# Mutating a minibinder for a molybdopterin synthase sulfur carrier subunit

The target is the molybdopterin synthase sulfur carrier subunit from Chloroflexota.

Target sequence: MGGIRVLDITVLYFAAYREQSGKTTEKFSLTEASILSDLIDTVLKSHPQIKCSKDRMVAAVNEEYQLHNYPLKNGDMVALIPPVSGGQINQE

Starting binder: DDDDDEDLRRLLNLFLNIADALVLALNYMITNLIKLLRKLEEEEDGDDEETKRIKKRIRIAIKLHRKIFKKILKDYRYFAELLEENNQ

Here is the predicted structure of the unmutated complex.
């Protein structure tokens, strides 16, 4: 942990997260043995303007949906995607 | 570096905005197909043949939409990285 090994992770921000973070991509360094949940915590701390409860954030690691307990590997690319907002909207 | 670089940047941003919409729509479709499948699995122990066929069709749809989702994410990544290279 004391800087022996780190994971270099690239995050892709989609839609509202891209607007709220002001970034399309961002790189993070995490300790070895980090899971996706740890990355999401780091992202939300870095970008408090992202309006999302952690439980609802959708993530894909290397283009595959993953649960938040997924173990990360060095070089992983994590896409953060806003969740389904709900039912159909009435037209005016 | 001129108007052409600015035009490329604008086209890349337009592509990314369109890709945002596609990814959100696919996520919506995949999420709701999964919810429907889970509901069918919870409520109907001892499936009849019609229910088995519906579940199979839903699983196929999920697989196909996930393949499209994966391809769009790969394109998004490529063009997002290209945009970052041209933001200087």
């Amino acid at each position: 942990m004391g800087g022996i090994r780190v994971l270099d992770i690239t995050v892709l921000y989609f839609a509202a997260y891209r607007e709220q973070s002001g970034k399309t991509t961002e790189k993070f360094s995490l300790t070895e043995a980090s899971i996706l949940s740890d990355l999401i915590d780091t992202v939300l701390k870095s970008h408090p303007q992202i309006k999302c409860s952690k439980d609802r954030m959708v993530a894909a690691v290397n283009e595959e949906y993953q649960l938040h307990n997924y173990p990360l590997k060095n070089g992983d690319m994590v896409a953060l995607i806003p969740p389904v907002s709900g039912g159909q909207i009435n037209q005016e | 570096d001129d108007d052409d670089d600015e035009d490329l940047r604008r086209l890349l941003n337009l592509f990314l905005n369109i890709a945002d919409a596609l990814v959100l729509a696919l996520n919506y479709m995949i999420t709701n197909l999964i919810k429907l499948l889970r509901k069918l699995e919870e409520e109907e122990d001892g499936d009849d043949e019609e229910t088995k066929r519906i579940k199979k069709r839903i699983r196929i749809a999920i697989k196909l939409h996930r393949k499209i989702f994966k391809k769009i994410l790969k394109d998004y990544r490529y063009f997002a990285e290209l945009l970052e290279e041209n933001n200087q």

Every structure and every outcome below is computed, not measured, and only experiments could confirm any of the predicted binding effects.

## L16F, D20N and L24F

This variant changes three helix 1 residues of the starting design, which serves as the first template. It is far inferior by the score. In the template, D20 forms a salt bridge with the target's R18 and a hydrogen bond to the backbone of A15, while L24 packs against the target's A15 and P82. L16 makes only marginal contact. The model finds no reliable placement for the variant, so its new contacts can't be read. D20N removes a negative charge that faces R18, a plausible part of the loss, but the three mutations are not separated. The template stays.

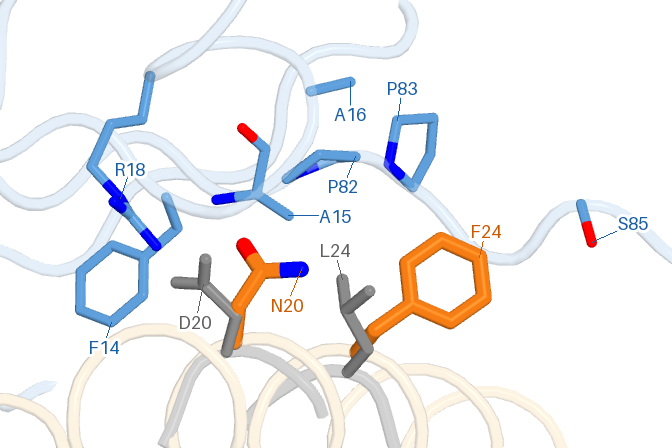
Close-up of D20N and L24F, with the variant laid onto the template's pose: old side chains gray, new ones orange, and target residues including F14, A15, R18 and P82 blue. Only one of the repeated predictions is pictured each time, with dashes for its possible hydrogen bonds; the text follows the consensus of the predictions, so the two can differ.

## A19L

This single mutation in helix 1 is predicted to be beneficial, by a plain margin. Neither the old alanine nor the new leucine holds a steady contact with the target. Elsewhere, the binder's D20 now packs on the target's F14, and the binder's Y76 on L12. The contacts don't show how residue 19 would cause this. Leucine is larger and more hydrophobic, so it may help the binder's own packing, but that is a guess. A19L is carried forward in the new template.

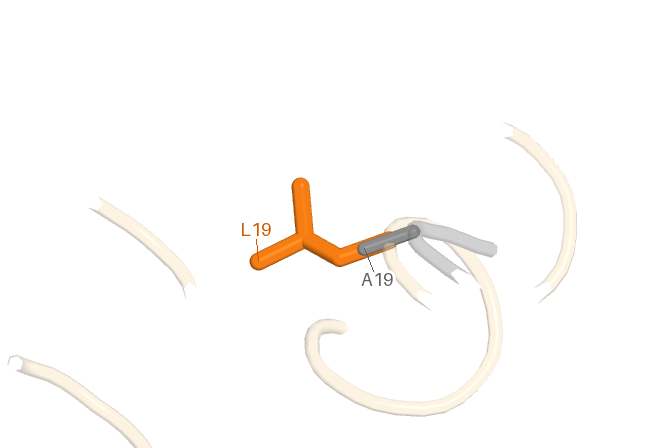
Close-up of A19L, where no target residue is close enough to be drawn.

## I30Q and A80G

With one mutation in each helix, this variant is predicted to bind much more weakly. In the template, I30 on helix 1 packs on the target's Y65, and A80 on helix 2 packs on T24. Both contacts fade to almost nothing, and N27 no longer packs on the target's I81. Glutamine is polar where isoleucine was greasy, and glycine has no side chain to offer, so either change could contribute. The pair can't say which matters more. The template is unchanged.

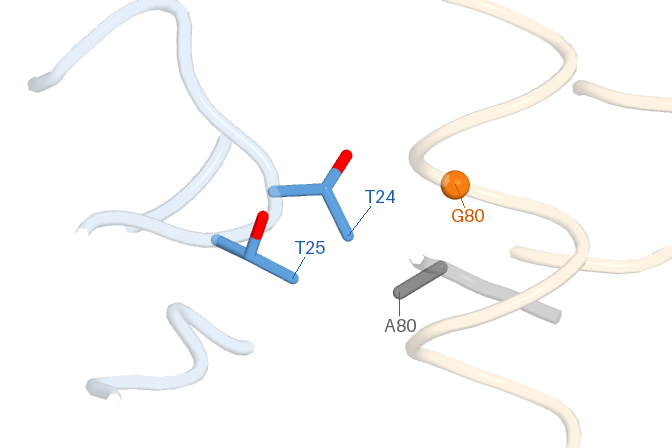
Close-up of A80G beside the target's T24 and T25.

## R77M and E81M

The predicted effect of these two helix 2 mutations is close to nil. R77 packs on the target's L12 and M77, and the methionine that replaces it packs on the same pair. E81 has only a glancing contact with the target's T10, which its replacement loses. D20 also stops packing on F14. A long, flexible methionine can apparently stand in for the arginine's reach, which suggests that the positive charge is not essential here. With no gain, the template stays as it was.

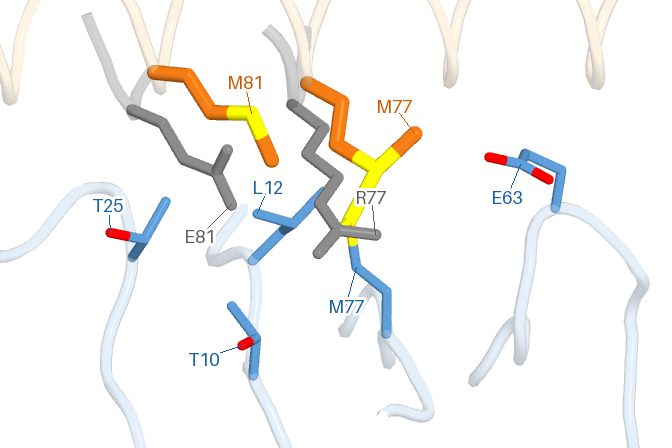
Close-up of R77M and E81M, with the target's T10, L12, T25, E63 and M77.

## L24H, K74R and R77W

The modelled interface deteriorates badly in this variant, which has one mutation in helix 1 and two in helix 2. Before the change, L24 packs on the target's A15 and P82, K74 on E63, and R77 on L12 and M77. Afterwards the model commits to no dependable pose. K74R keeps the positive charge, so the likelier suspects are a more polar side chain at 24 and a bulky, rigid one at 77. That remains an inference, since the mutations come together. The template holds.

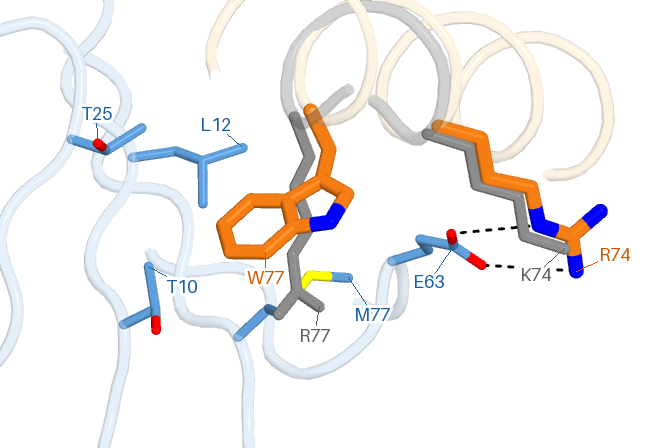
Close-up of K74R and R77W, with the target's T10, L12, T25, E63 and M77.

## T31Y and E84N

This variant, with a mutation in each helix, is far inferior by the score. T31 on helix 1 packs on the target's V84; the new tyrosine packs on Q88 and I89 instead. On helix 2, E84 hardly meets the target's T25, whereas N84 forms a hydrogen bond with it. That gain does not rescue the variant. Contacts are lost elsewhere, from L24 to A15, N27 to I81 and Y76 to T24. Tyrosine is much larger than threonine and may push the helix out of its place. The template does not change.

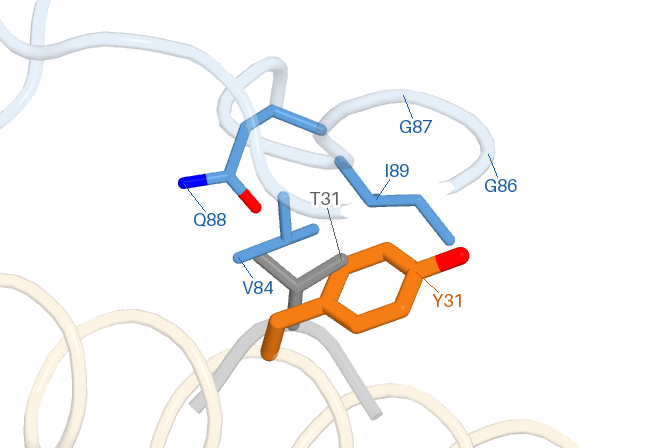
Close-up of T31Y, with the target's V84, G86, G87, Q88 and I89.

## V23L, N27H and K70E

Together, these mutations are predicted to be strongly deleterious. On helix 1, V23 packs on the target's F14 and I81, and N27 both packs on Y65 and I81 and hydrogen-bonds to Y65. On helix 2, K70 packs on E63 and forms a salt bridge with E64. No trustworthy pose emerges for the variant. K70E puts a negative charge next to the target's acidic E63 and E64, where repulsion is expected, though the other two changes may also count. The template is kept.

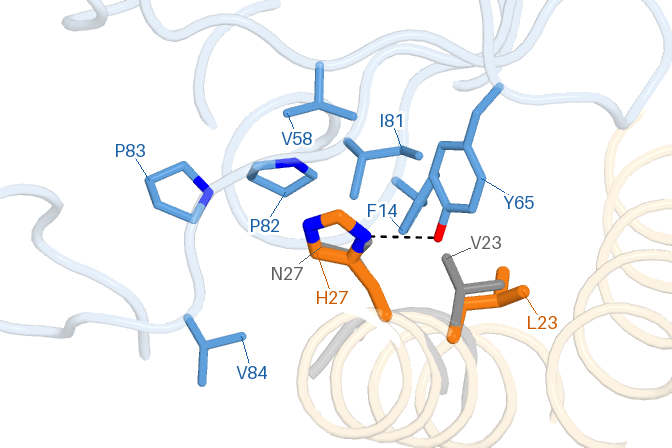
Close-up of V23L and N27H, with target residues including F14, Y65, I81 and V84.

## N27H, Y76F and A80G

This variant is predicted to bind more weakly, a plain loss rather than a large one. H27 on helix 1 keeps the contacts of N27, including the hydrogen bond to the target's Y65. On helix 2, F76 still packs on L12, F14 and T24, but without the tyrosine's hydroxyl it loses the hydrogen bonds to R18 and to the backbone of Y13. G80 mostly lets go of T24. L16 gains packing on T24, while T31 loses V84. The missing hydroxyl is a reasonable explanation, though not an isolated one. The template remains.

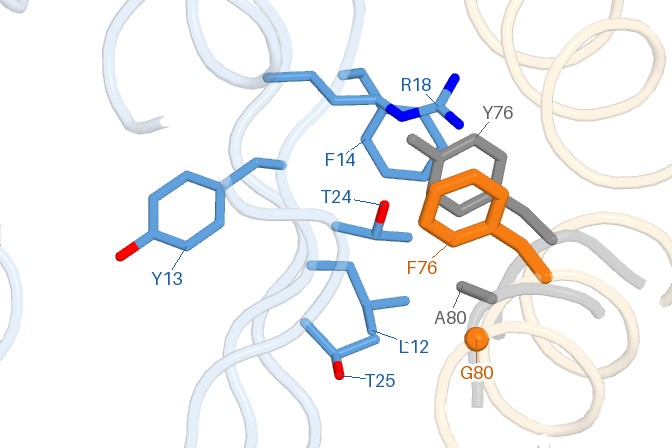
Close-up of Y76F and A80G, with target residues including L12, Y13, F14, R18 and T24.

## R77L

Alone on helix 2, this mutation has a strongly negative predicted effect. R77 packs on the target's L12 and M77, and L77 keeps only L12. Leucine is shorter than arginine or methionine, so lost reach may be part of the answer. Still, one missing contact seems a thin explanation for so large a drop. The template stays in place.

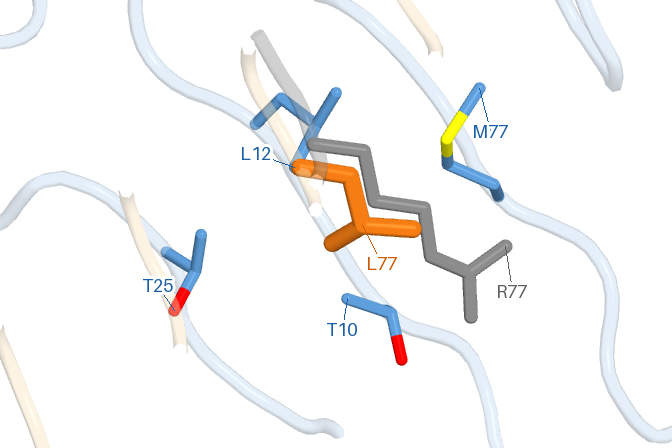
Close-up of R77L, with the target's T10, L12, T25 and M77.

## I30V

Trimming this helix 1 side chain is predicted to weaken binding greatly. I30 packs on the target's Y65, and V30 holds no steady contact with the target at all. Valine is just as hydrophobic in character but smaller, so the position seems to need isoleucine's size as well as its greasiness. The template is not replaced.

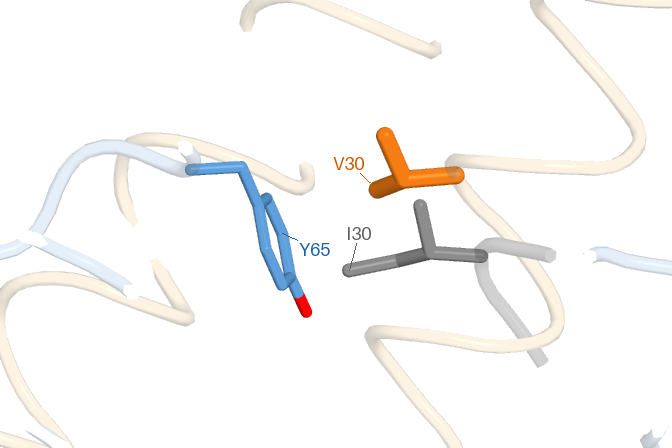
Close-up of I30V beside the target's Y65.

## N27Y

By the score, this helix 1 variant is far inferior to the template. N27 hydrogen-bonds to the target's Y65 and packs on Y65 and I81. With tyrosine there, the model offers no pose worth reading. The new side chain is much bulkier, and a contact area that fits a compact asparagine may have no room for it. The template carries on.

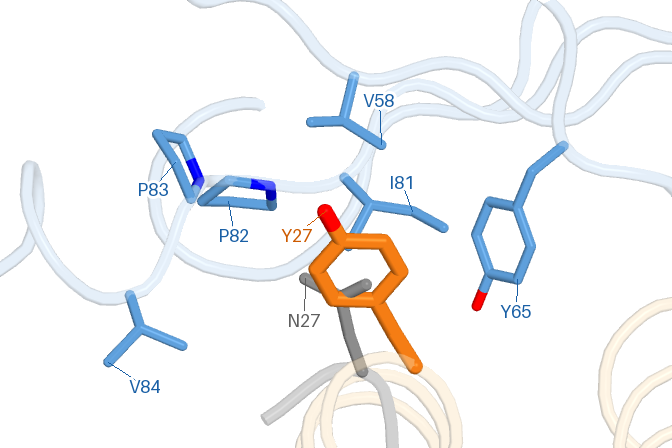
Close-up of N27Y, with target residues including V58, Y65, I81 and V84.

## D20Y and E84Q

This pairing, one mutation in each helix, comes out as heavily deleterious in the prediction. D20 packs on the target's F14 and A15, hydrogen-bonds to the backbone of A15 and forms a salt bridge with R18. E84 only grazes T25. The variant yields no reliable pose. Tyrosine carries no negative charge to pair with R18, which makes D20Y the more likely cause, though the pair leaves this unproven. The template survives.

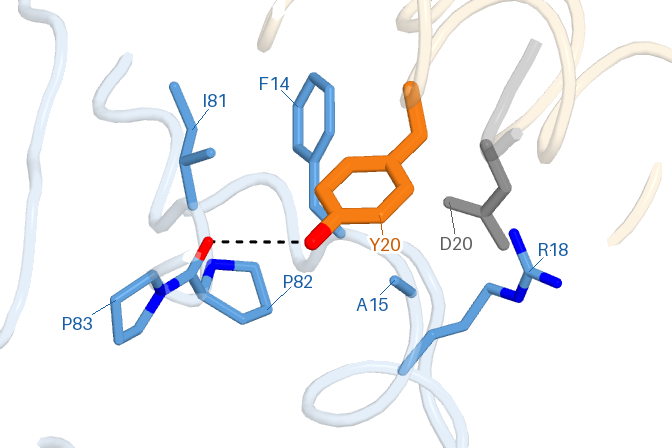
Close-up of D20Y, with target residues including F14, A15, R18 and I81.

## L73F and K74R

The modelled interface improves, by a plain margin, with these neighboring helix 2 mutations. L73 packs on the target's F14, E63 and A79; F73 gives up F14 but reaches L12, N62 and M77 while keeping the other two. K74 packs on E63, and R74 adds a salt bridge to it. I30, T31 and F69 gain packing on I89, G87 and E63, while D20, L24 and N27 lose some. The larger aromatic ring probably covers more surface, but the credit can't be divided. Both mutations join the template.

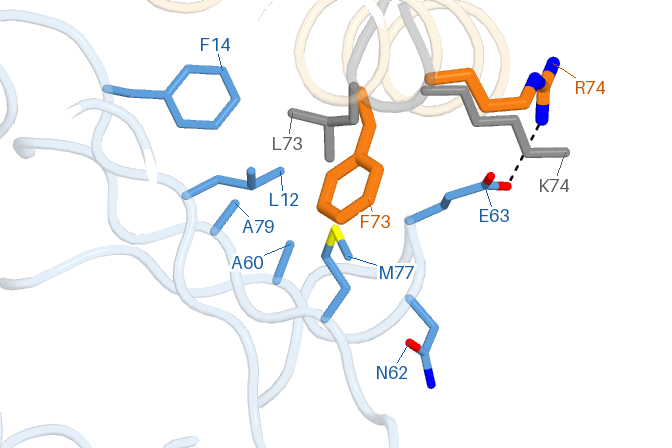
Close-up of L73F and K74R, with target residues including L12, F14, N62, E63, M77 and A79.

## Y76A

This helix 2 mutation is predicted to be deleterious, to a plain degree. Y76 hydrogen-bonds to the target's R18 and to the backbone of Y13, and packs on F14. A76 keeps only the packing on F14. N17 also loses its hydrogen bond to R18, and F73 its packing on L12, while K70 gains packing on E64. Alanine has neither ring nor hydroxyl, so the lost polar contacts fit the result. The template is retained.

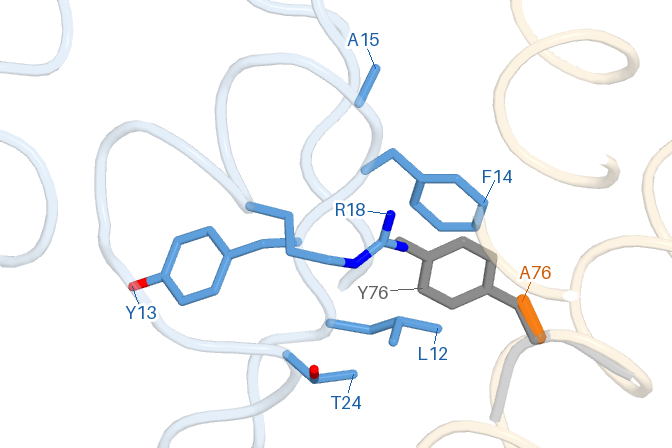
Close-up of Y76A, with target residues including L12, Y13, F14 and R18.

## N27L

Here the variant is predicted to bind far more weakly. N27 on helix 1 hydrogen-bonds to the target's Y65 and packs on Y65 and I89, whereas L27 packs on I81 alone. The whole pose shifts: I30 loses Y65 and I89, and V23 loses I81, while L24 gains I81 and F73 gains F14. Leucine is close to asparagine in size but can't hydrogen-bond through its side chain, so polarity seems to matter here. The template stands.

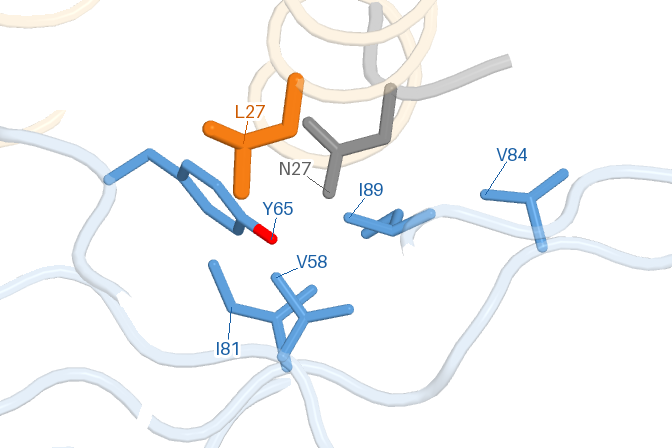
Close-up of N27L, with the target's V58, Y65, I81, V84 and I89.

## F69Q

The predicted effect of this helix 2 mutation is sharply negative. F69 packs on the target's A60, E63, Y65 and I81. With glutamine, the model no longer gives a confident arrangement. Swapping an aromatic ring for a polar chain probably removes hydrophobic packing that this patch depends on. The template is untouched.

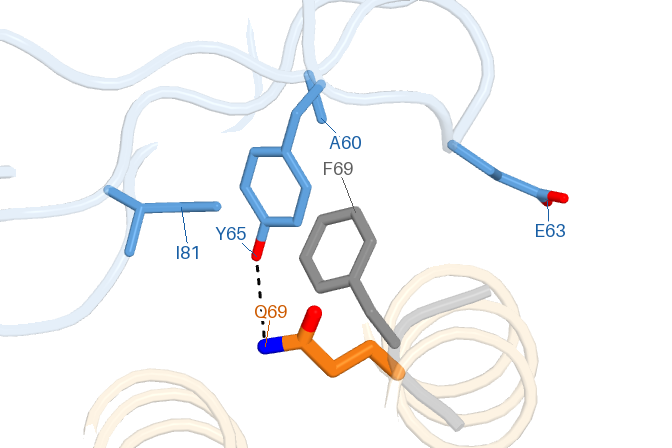
Close-up of F69Q, with the target's A60, E63, Y65 and I81.

## Y28K, T31V and I34Q

These three helix 1 mutations make a variant that is superior by the score, again by a plain margin. K28 packs on the target's V84, as Y28 did. T31 packs on G87; V31 covers V84, G86, G87 and I89. I34 packs on I89 and Q91, while Q34 packs on N90 and hydrogen-bonds to its backbone. N27 gains packing on V84. Valine is close to threonine in size but more hydrophobic, which suits its new neighbors, though none of the three is tested alone. All three are carried forward.

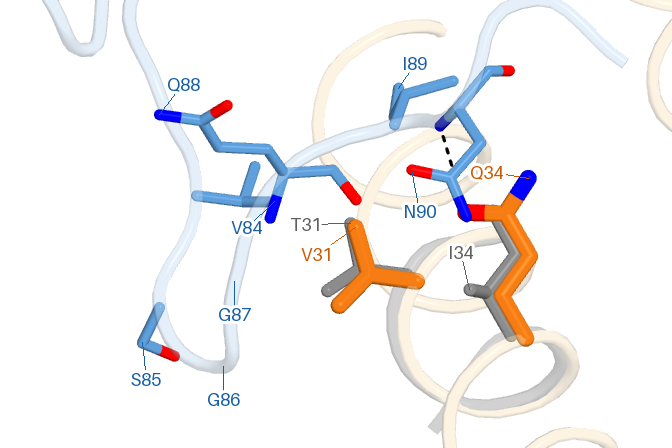
Close-up of T31V and I34Q, with target residues including V84, G86, G87, I89 and N90.

## The overall best design

The last variant is the best overall, with a large predicted improvement over the starting design. It combines A19L, L73F, K74R, Y28K, T31V and I34Q.

Final binder: DDDDDEDLRRLLNLFLNILDALVLALNKMIVNLQKLLRKLEEEEDGDDEETKRIKKRIRIAIKLHRKIFKKIFRDYRYFAELLEENNQ

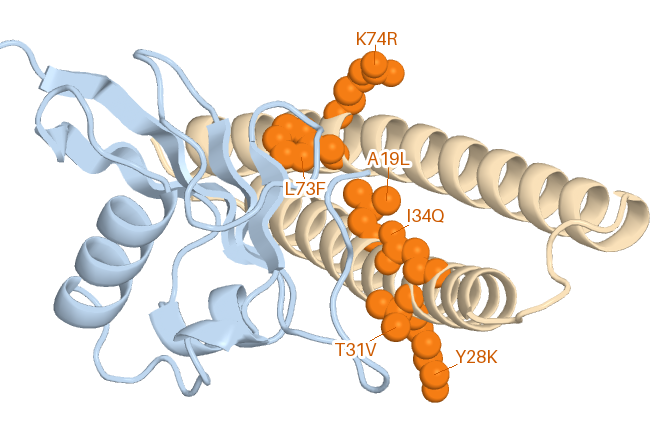
The whole final complex, with the target pale blue, the binder pale orange, and the side chains that differ from the start shown as orange spheres.

## What this target wants from a binder

On helix 1, the predictions favor a compact polar residue at 27, where asparagine meets the target's Y65: leucine and tyrosine each fail alone, and histidine appears only in losing combinations. Position 30 wants the full size of isoleucine against Y65. An acid at 20 suits the target's R18, though its replacements were never tested alone. Near the target's glycine-containing loop, position 31 seems to favor a small hydrophobic side chain over a bulky aromatic one, again with evidence only from combinations.

On helix 2, position 69 needs an aromatic, hydrophobic side chain, and 73 appears to benefit from one. Tyrosine at 76 earns its place through both packing and hydrogen bonds. Position 77 favors a long side chain: arginine and methionine score alike, while leucine falls short. Basic residues at 70 and 74 match the target's acidic E63 and E64.

What the predictions advise against is trimming or polarizing the hydrophobic contacts at 30 and 69, giving up the hydrogen bonds at 27 and 76, and, more tentatively, placing negative charge beside E63 and E64.